# Shaping a nanobody against the loops of a DUF4926 protein

The site on this bacterial DUF4926 domain-containing protein posed a problem of mixed chemistry. It consisted almost entirely of loops, with hydrophobic side chains next to charged ones, so a binder had to cover nonpolar surface without stranding charges or backbone groups away from water.

Target sequence: MDTLRVFADFHNADIRGRLRLNCTGTIGDLARQKILLEDGLRLILYSEDLETDGVVQYSTEENVWVALIDWDEIREAENVLIQEINY

Starting nanobody (VHH): DVQLVESGGGLVQPGGSLRLSCAASGFTFSKARMGWFRQAPGKEREFIGAIFPVLDLQFYAISEKGRFTISRDNSKNTLYLQMNSLRPEDTAVYYCAKLVGNDPLDREDYDYWGQGTLVTVSS

Predicted structure:
């Protein structure tokens, strides 16, 4: 089963570090992919060069869907051009 | 050995400012999620805020009303807490801590703590 990739703004986190799934880019991406958010749904969340796995939850504190992520496991999309860089 | 050592506490007048430092060693500071807590006499340890290395994302307790700012300097392995417009109710021992769990508000998600630095706000 393939995990769906959905845009999320990594700055748009609640006080517990969960990503709010309510920005325009996220809503558009969900609509385009016809994703219905539900507790426990697994998503890959991405923004520019960053991505991570997340689990959807509903935040009763803010009445918004969020994704629980592990901030220590955020990965960067690497460019396949691997070169030595002189600094 | 993980070590966290807070400094910069002291006596300050109401309305004043103070910057606390937390010197860190024994781990890769630039990749660590860090937090600040405080404990007033007779109260439980209270979350102030946290800073994550990804995007330098910052989290603050709602009660701080924008008076406190967390920052860090990876070249000095040092976490900072800038406190402005200090009030007598800010009198507390201030602790820095290293977050290892997922919830920055949950003090049990922090495995390593400094010994604390005392801030007294009084006339």
């Amino acid at each position: 089963m393939d995990t769906l990739r959905v845009f999320a703004d990594f700055h748009n986190a609640d006080i517990r570090g969960r990503l709010r799934l309510n920005c325009t880019g996220t809503i558009g991406d969900l609509a385009r992919q016809k994703i219905l958010l539900e507790d426990g749904l697994r998503l890959i969340l991405y923004s520019e060069d960053l991505e991570t796995d997340g689990v959807v939850q509903y935040s009763t504190e803010e009445n918004v869907w969020v994704a629980l992520i592990d901030w220590d496991e955020i990965r960067e999309a690497e460019n396949v051009l691997i070169q030595e860089i002189n600094y | 050995d993980v070590q966290l050592v807070e400094s910069g506490g002291g006596l300050v007048q109401p309305g004043g400012s103070l910057r606390l430092s937390c010197a860190a060693s024994g781990f890769t500071f630039s990749k660590a999620r860090m937090g600040w807590f405080r404990q007033a006499p007779g109260k439980e340890r209270e979350f102030i805020g946290a800073i994550f290395p990804v995007l330098d994302l910052q989290f603050y307790a709602i009660s701080e009303k924008g008076r406190f700012t967390i920052s860090r300097d990876n070249s000095k392995n040092t976490l900072y807490l800038q406190m402005n417009s200090l009030r007598p109710e800010d009198t507390a021992v201030y602790y820095c801590a290293k977050l290892v769990g997922n919830d920055p508000l949950d003090r049990e998600d922090y495995d390593y703590w400094g010994q604390g630095t005392l801030v007294t706000v009084s006339s």

All structures, and the direction of every change in binding, were computed and were not checked by experiment. Residues are numbered sequentially along each chain, without an antibody scheme. Each mutant was made from the template, meaning the best design up to that point, and all mutations were in the binder.

## The Trp71 and Arg16 patches of the target

Asparagine in place of Phe52, in CDR2, was computed to be strongly unfavorable. The phenyl ring had rested on target Trp71, and the mutant could not be placed reliably on the target. A small polar amide was probably a poor substitute against the broad indole.

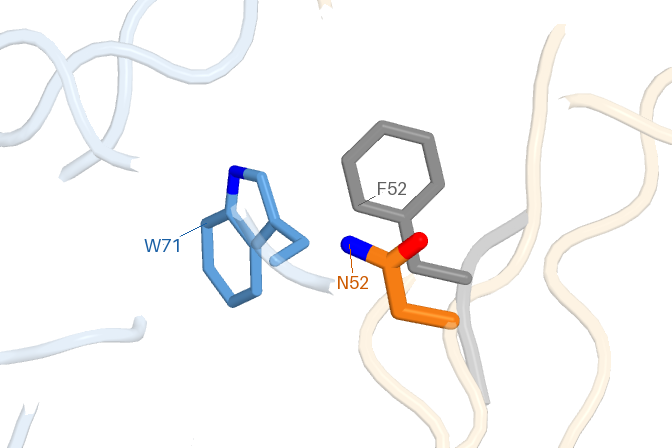
Asparagine (orange) in place of Phe52 (gray), with target Trp71 in blue. Throughout, dashed lines are the polar contacts of just the one model drawn; the text follows the consensus of the predictions, so the two can differ.

With asparagine in place of Lys31 and tyrosine in place of Arg33, both in CDR1, predicted affinity decreased sharply. Lys31 had only grazed target Asp72, whereas Arg33 had formed a salt bridge with it and leaned on Trp71. No dependable pose emerged. Loss of the charge pair was a plausible cause, though neither mutation was tested alone.

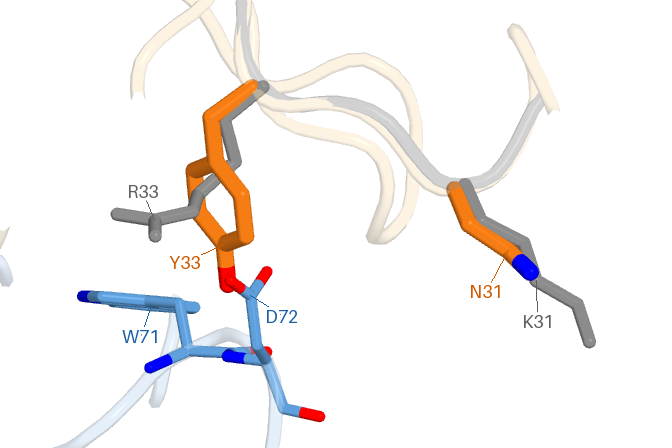
Tyrosine in place of Arg33 and asparagine in place of Lys31, overlaid on the template's pose near target Trp71 and Asp72.

Isoleucine in place of Asp103, in CDR3, was predicted to be very damaging. The aspartate had lain against target Arg16 in a salt bridge, which a hydrocarbon side chain cannot form. The mutant's binding mode was uncertain, but the result suggested that this charge pairing mattered.

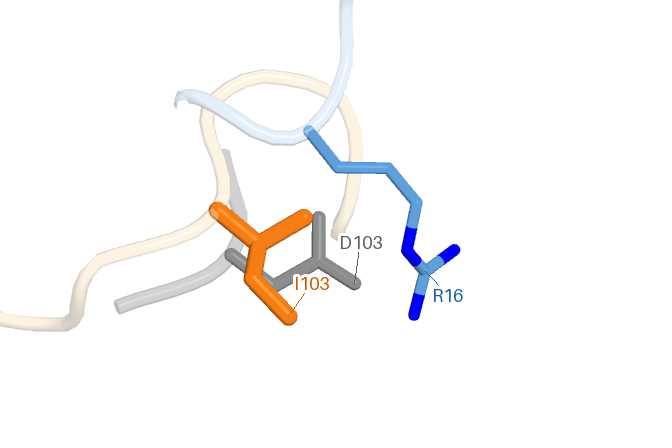
Isoleucine in place of Asp103, beside target Arg16.

A CDR2 mutant with histidine in place of Phe52 and tryptophan in place of Leu55 was far inferior by the score. Phe52 had covered target Trp71, and Leu55 had met target Phe10 and His11. The new contacts could not be established, so either histidine's polarity or tryptophan's bulk might have been responsible.

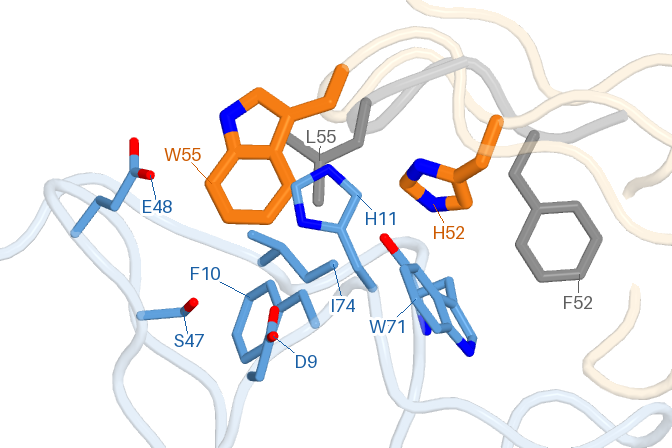
Histidine in place of Phe52 and tryptophan in place of Leu55, among target residues including Phe10, His11, Trp71 and Ile74.

Tryptophan in place of Leu105, in CDR3, was expected to hurt considerably. Leucine had made an aliphatic contact with target Ile15, and the mutant had no convincing position on the target. The indole may have been too large to fit beside that loop.

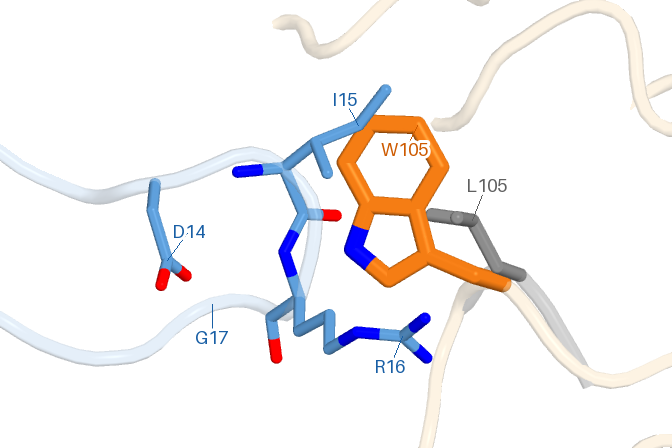
Tryptophan in place of Leu105, overlaid on the template's pose by target Asp14, Ile15, Arg16 and Gly17.

Combining tryptophan in place of Phe52 with methionine in place of Leu105 decreased predicted affinity greatly. The original residues had touched target Trp71 and Ile15, respectively, and their replacements could not be located with confidence. Both remained hydrophobic, which suggested that shape also mattered at one or both positions.

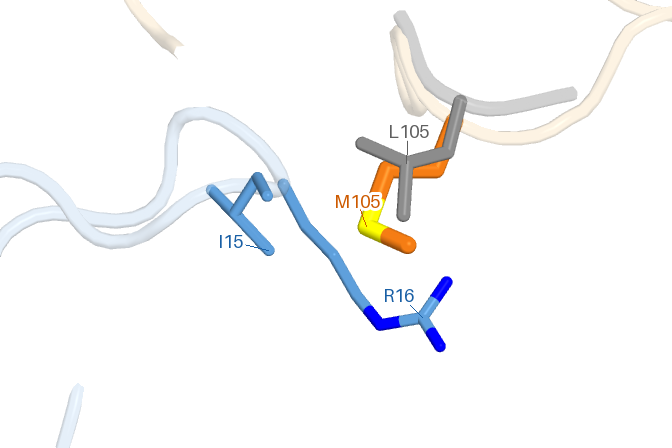
Methionine in place of Leu105, with target Ile15 and Arg16.

## Peripheral and contacting positions across the CDRs

Arginine in place of Lys31, together with phenylalanine in place of Tyr110 in CDR3, was computed to be highly unfavorable. Lys31 had scarcely reached target Asp72, and Tyr110 had made no lasting contact with the target. The mutant's pose was unresolved, and the contacts did not explain so large a loss.

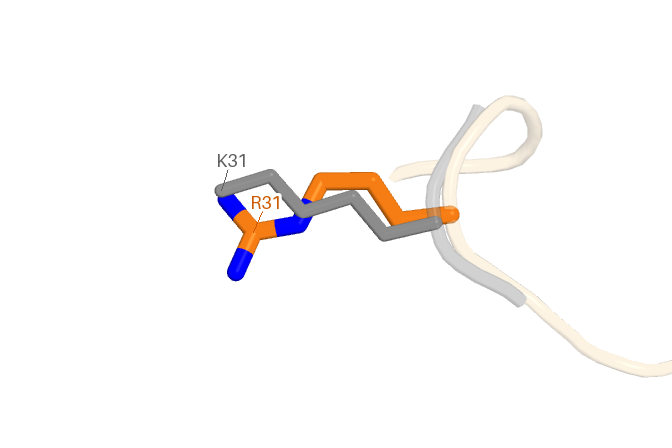
Arginine in place of Lys31, with no target residue near enough to be drawn.

Asparagine in place of Arg33 and phenylalanine in place of Pro104 were jointly predicted to be severely damaging. Arg33 had engaged target Trp71 and Asp72, while Pro104 in CDR3 had sat against target Arg16. No trustworthy complex was obtained. The missing positive charge, the bulkier CDR3 residue or both could have contributed.

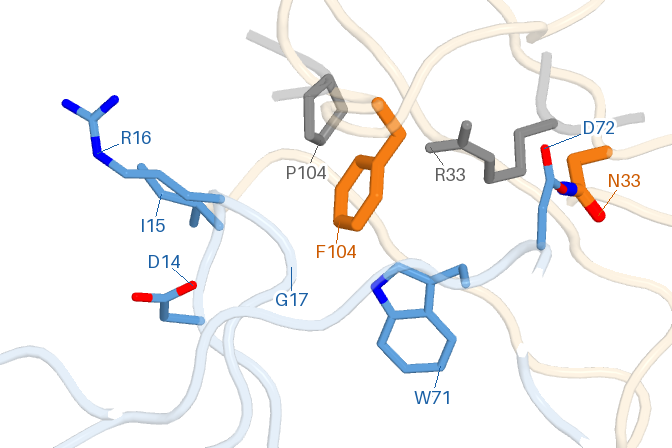
Asparagine in place of Arg33 and phenylalanine in place of Pro104, with target Asp14 through Gly17, Trp71 and Asp72.

Histidine in place of Leu55 was inferior by the score, though less drastically than the preceding mutants. Leucine had nestled against target Phe10 and His11, and the mutant's placement was doubtful. The polar imidazole presumably suited those rings less well than a nonpolar branch.

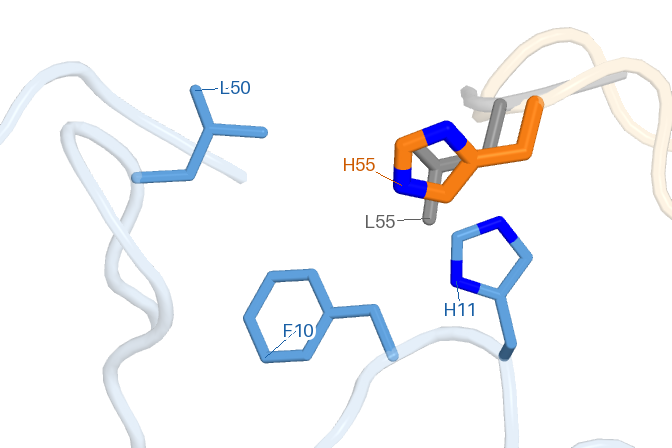
Histidine in place of Leu55, near target Phe10, His11 and Leu50.

Alanine in place of Arg33, paired with tyrosine in place of Leu57 in CDR2, was expected to hurt badly. Both original side chains had touched target Trp71, and alanine could not keep the salt bridge to Asp72. With no reliable pose, their separate effects remained unknown. The starting design was still the template.

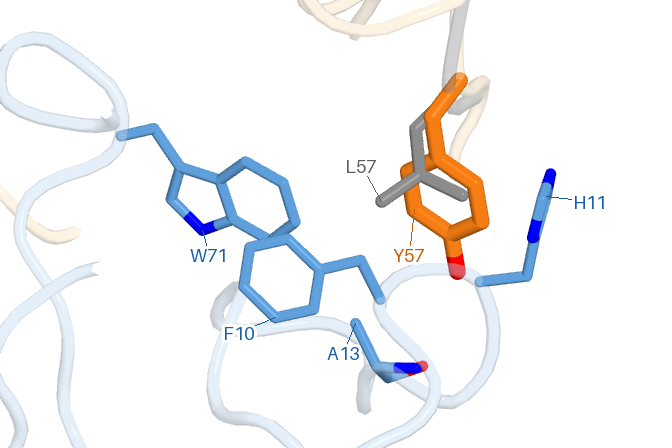
Tyrosine in place of Leu57, overlaid on the template's pose near target Phe10, His11, Ala13 and Trp71.

## CDR3 and the target's Ile15 loop

With phenylalanine in place of Asn102 and isoleucine in place of Leu105, predicted affinity increased. Asn102 had merely brushed target Arg16, Ile69 and Asp70, whereas the phenyl ring packed against Leu68, Ile69 and Asp70. Ile105 kept the contact with target Ile15 and added Arg16, and binder Leu55 also reached target Leu50. Fuller packing probably explained the gain, although the credit could not be divided. This mutant became the template.

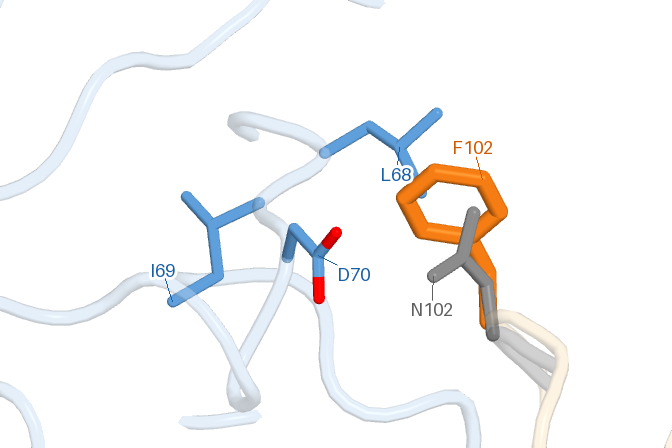
Phenylalanine in place of Asn102, with target Leu68, Ile69 and Asp70.

Asparagine in place of Pro104 was computed to be favorable. Proline had simply rested on target Arg16. Asparagine touched both Ile15 and Arg16, hydrogen-bonded to the backbone of Ile15, and made a backbone-to-backbone hydrogen bond with Arg16. Proline has no hydrogen-bond donor, so the replacement likely satisfied target backbone groups that it could not. The mutation was carried forward alongside Phe102 and Ile105.

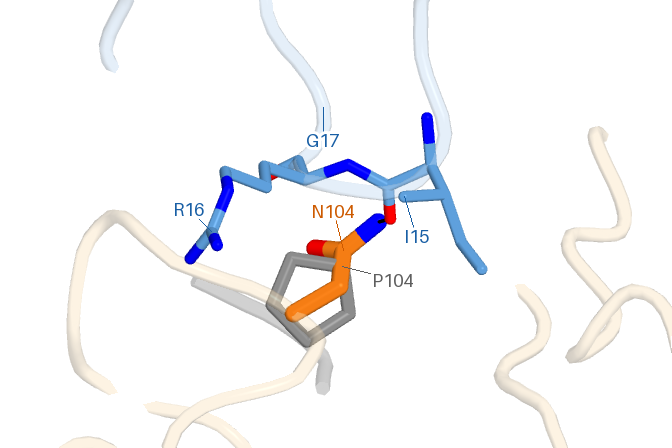
Asparagine in place of Pro104, beside target Ile15, Arg16 and Gly17.

The mutant carrying alanine in place of Phe59 and aspartate in place of Asn104 was far inferior to the new template by the score. Phe59 in CDR2 had spanned target Ala13, Asp14, Ile15 and Gly17, and Asn104 had bonded to the same loop's backbone. The mutant found no well-defined pose. Removing the ring and trading an amide for a carboxylate may each have loosened the hold on this loop.

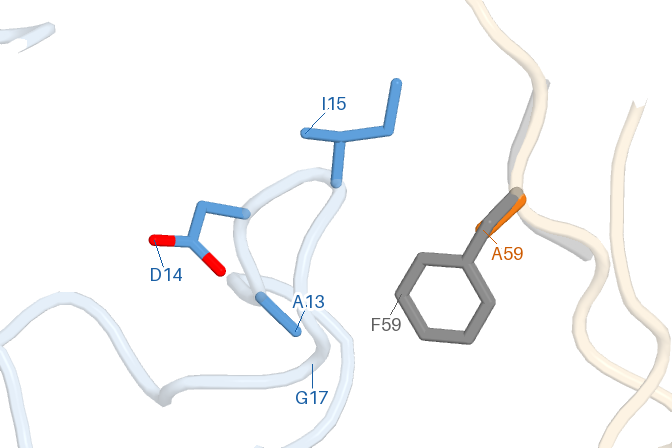
Alanine in place of Phe59, overlaid on the template's pose by target Ala13, Asp14, Ile15 and Gly17.

## The hydrophobic faces of CDR2 and CDR3

Methionine in place of Phe52 decreased predicted affinity. Methionine still lay on target Trp71, and binder Arg33 gained packing against target Asp72, but binder Phe102 lost its contact with target Ile69. A flexible chain apparently matched the indole less well than a flat phenyl ring.

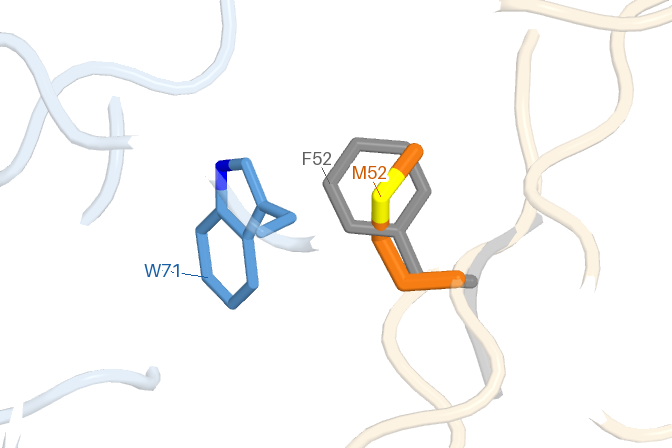
Methionine in place of Phe52, next to target Trp71.

Asparagine in place of Leu55 was predicted to be highly damaging. Where leucine had met target Phe10 and His11, asparagine held no persistent contact. As with histidine, the result pointed to a preference for a nonpolar side chain here.

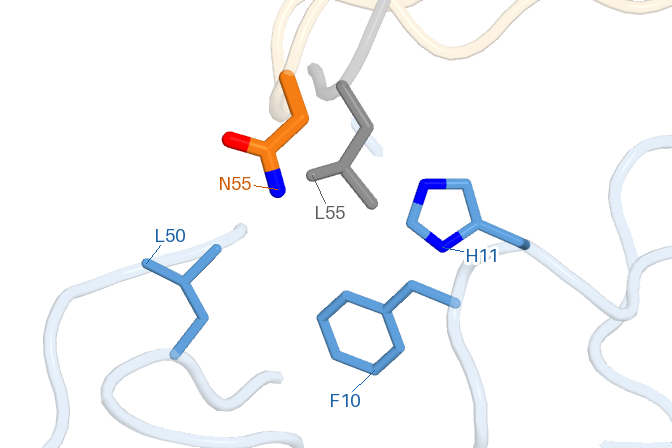
Asparagine in place of Leu55, with target Phe10, His11 and Leu50.

Tyrosine in place of Phe59 was computed to be very unfavorable. The ring kept its contacts with target Ala13 and Gly17 but lost Asp14 and Ile15, and binder Arg33 no longer packed against target Trp71. The added hydroxyl may have lacked room or a hydrogen-bond partner, displacing the ring.

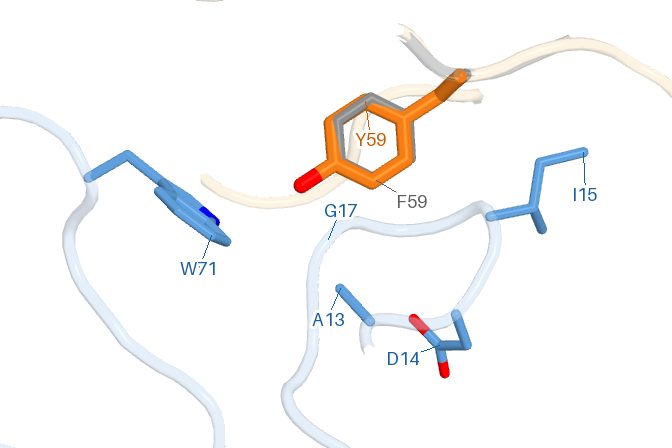
Tyrosine in place of Phe59, with target Ala13, Asp14, Ile15, Gly17 and Trp71.

Threonine in place of Phe102, with leucine in place of Ile105, was expected to hurt substantially. The ring's packing on target Leu68, Ile69 and Asp70 gave way to glancing contacts with Asp70 and Trp71. Leu105 retained target Arg16 but lost Ile15, and the binder shifted on the target. Losing the ring was a plausible cause, but these two positions had again changed together.

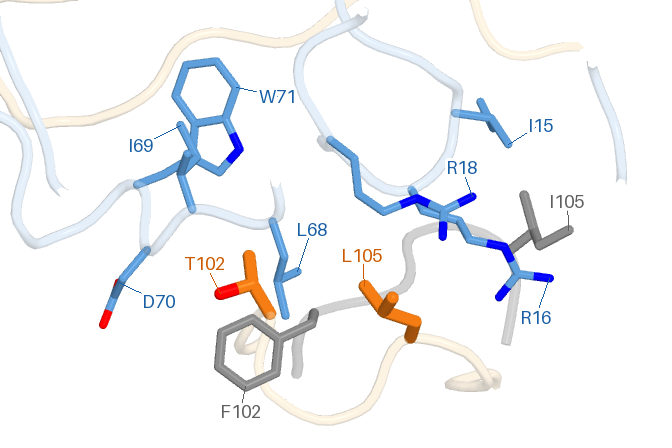
Threonine in place of Phe102 and leucine in place of Ile105, among target residues including Ile15, Arg16 and Leu68 through Trp71.

## The whole interface

The best design carried phenylalanine in place of Asn102, asparagine in place of Pro104 and isoleucine in place of Leu105. It was far superior to the starting nanobody by the score, and its interface was predicted with confidence.

Final sequence: DVQLVESGGGLVQPGGSLRLSCAASGFTFSKARMGWFRQAPGKEREFIGAIFPVLDLQFYAISEKGRFTISRDNSKNTLYLQMNSLRPEDTAVYYCAKLVGFDNIDREDYDYWGQGTLVTVSS

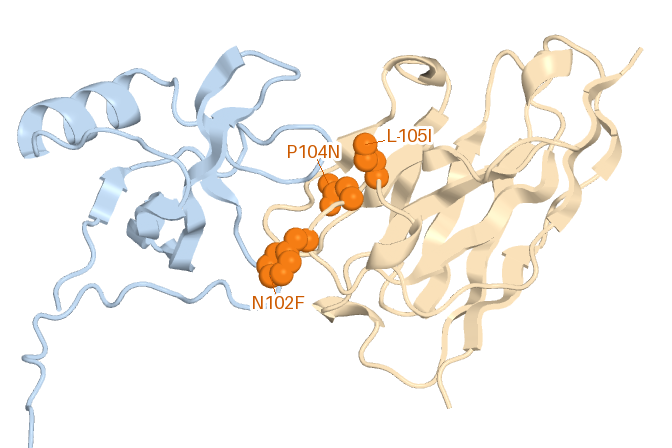
The final complex, with the target in pale blue, the binder in pale orange and the side chains that differ from the start as orange spheres.

The predictions favored a binder that kept its closely fitted hydrophobic face. Binder Phe52, Val54 and Leu57 gathered around target Trp71, and binder Leu55 met target Phe10 and His11. Binder Phe59 and framework Phe47 covered the target's Ile15 loop, although Phe47 and Val54 were never varied. Two salt bridges accompanied this packing, from binder Arg33 to target Asp72 and from binder Asp103 to target Arg16, and every mutant that replaced either binder residue fared far worse.

In CDR3, the predictions favored a phenyl ring at 102 against target Leu68 through Asp70, combined with isoleucine at 105, and a small neutral residue at 104 able to hydrogen-bond to the target backbone. They argued against polar side chains at 52 and 55, methionine at 52, a hydroxyl on the ring at 59 and tryptophan's bulk at 105.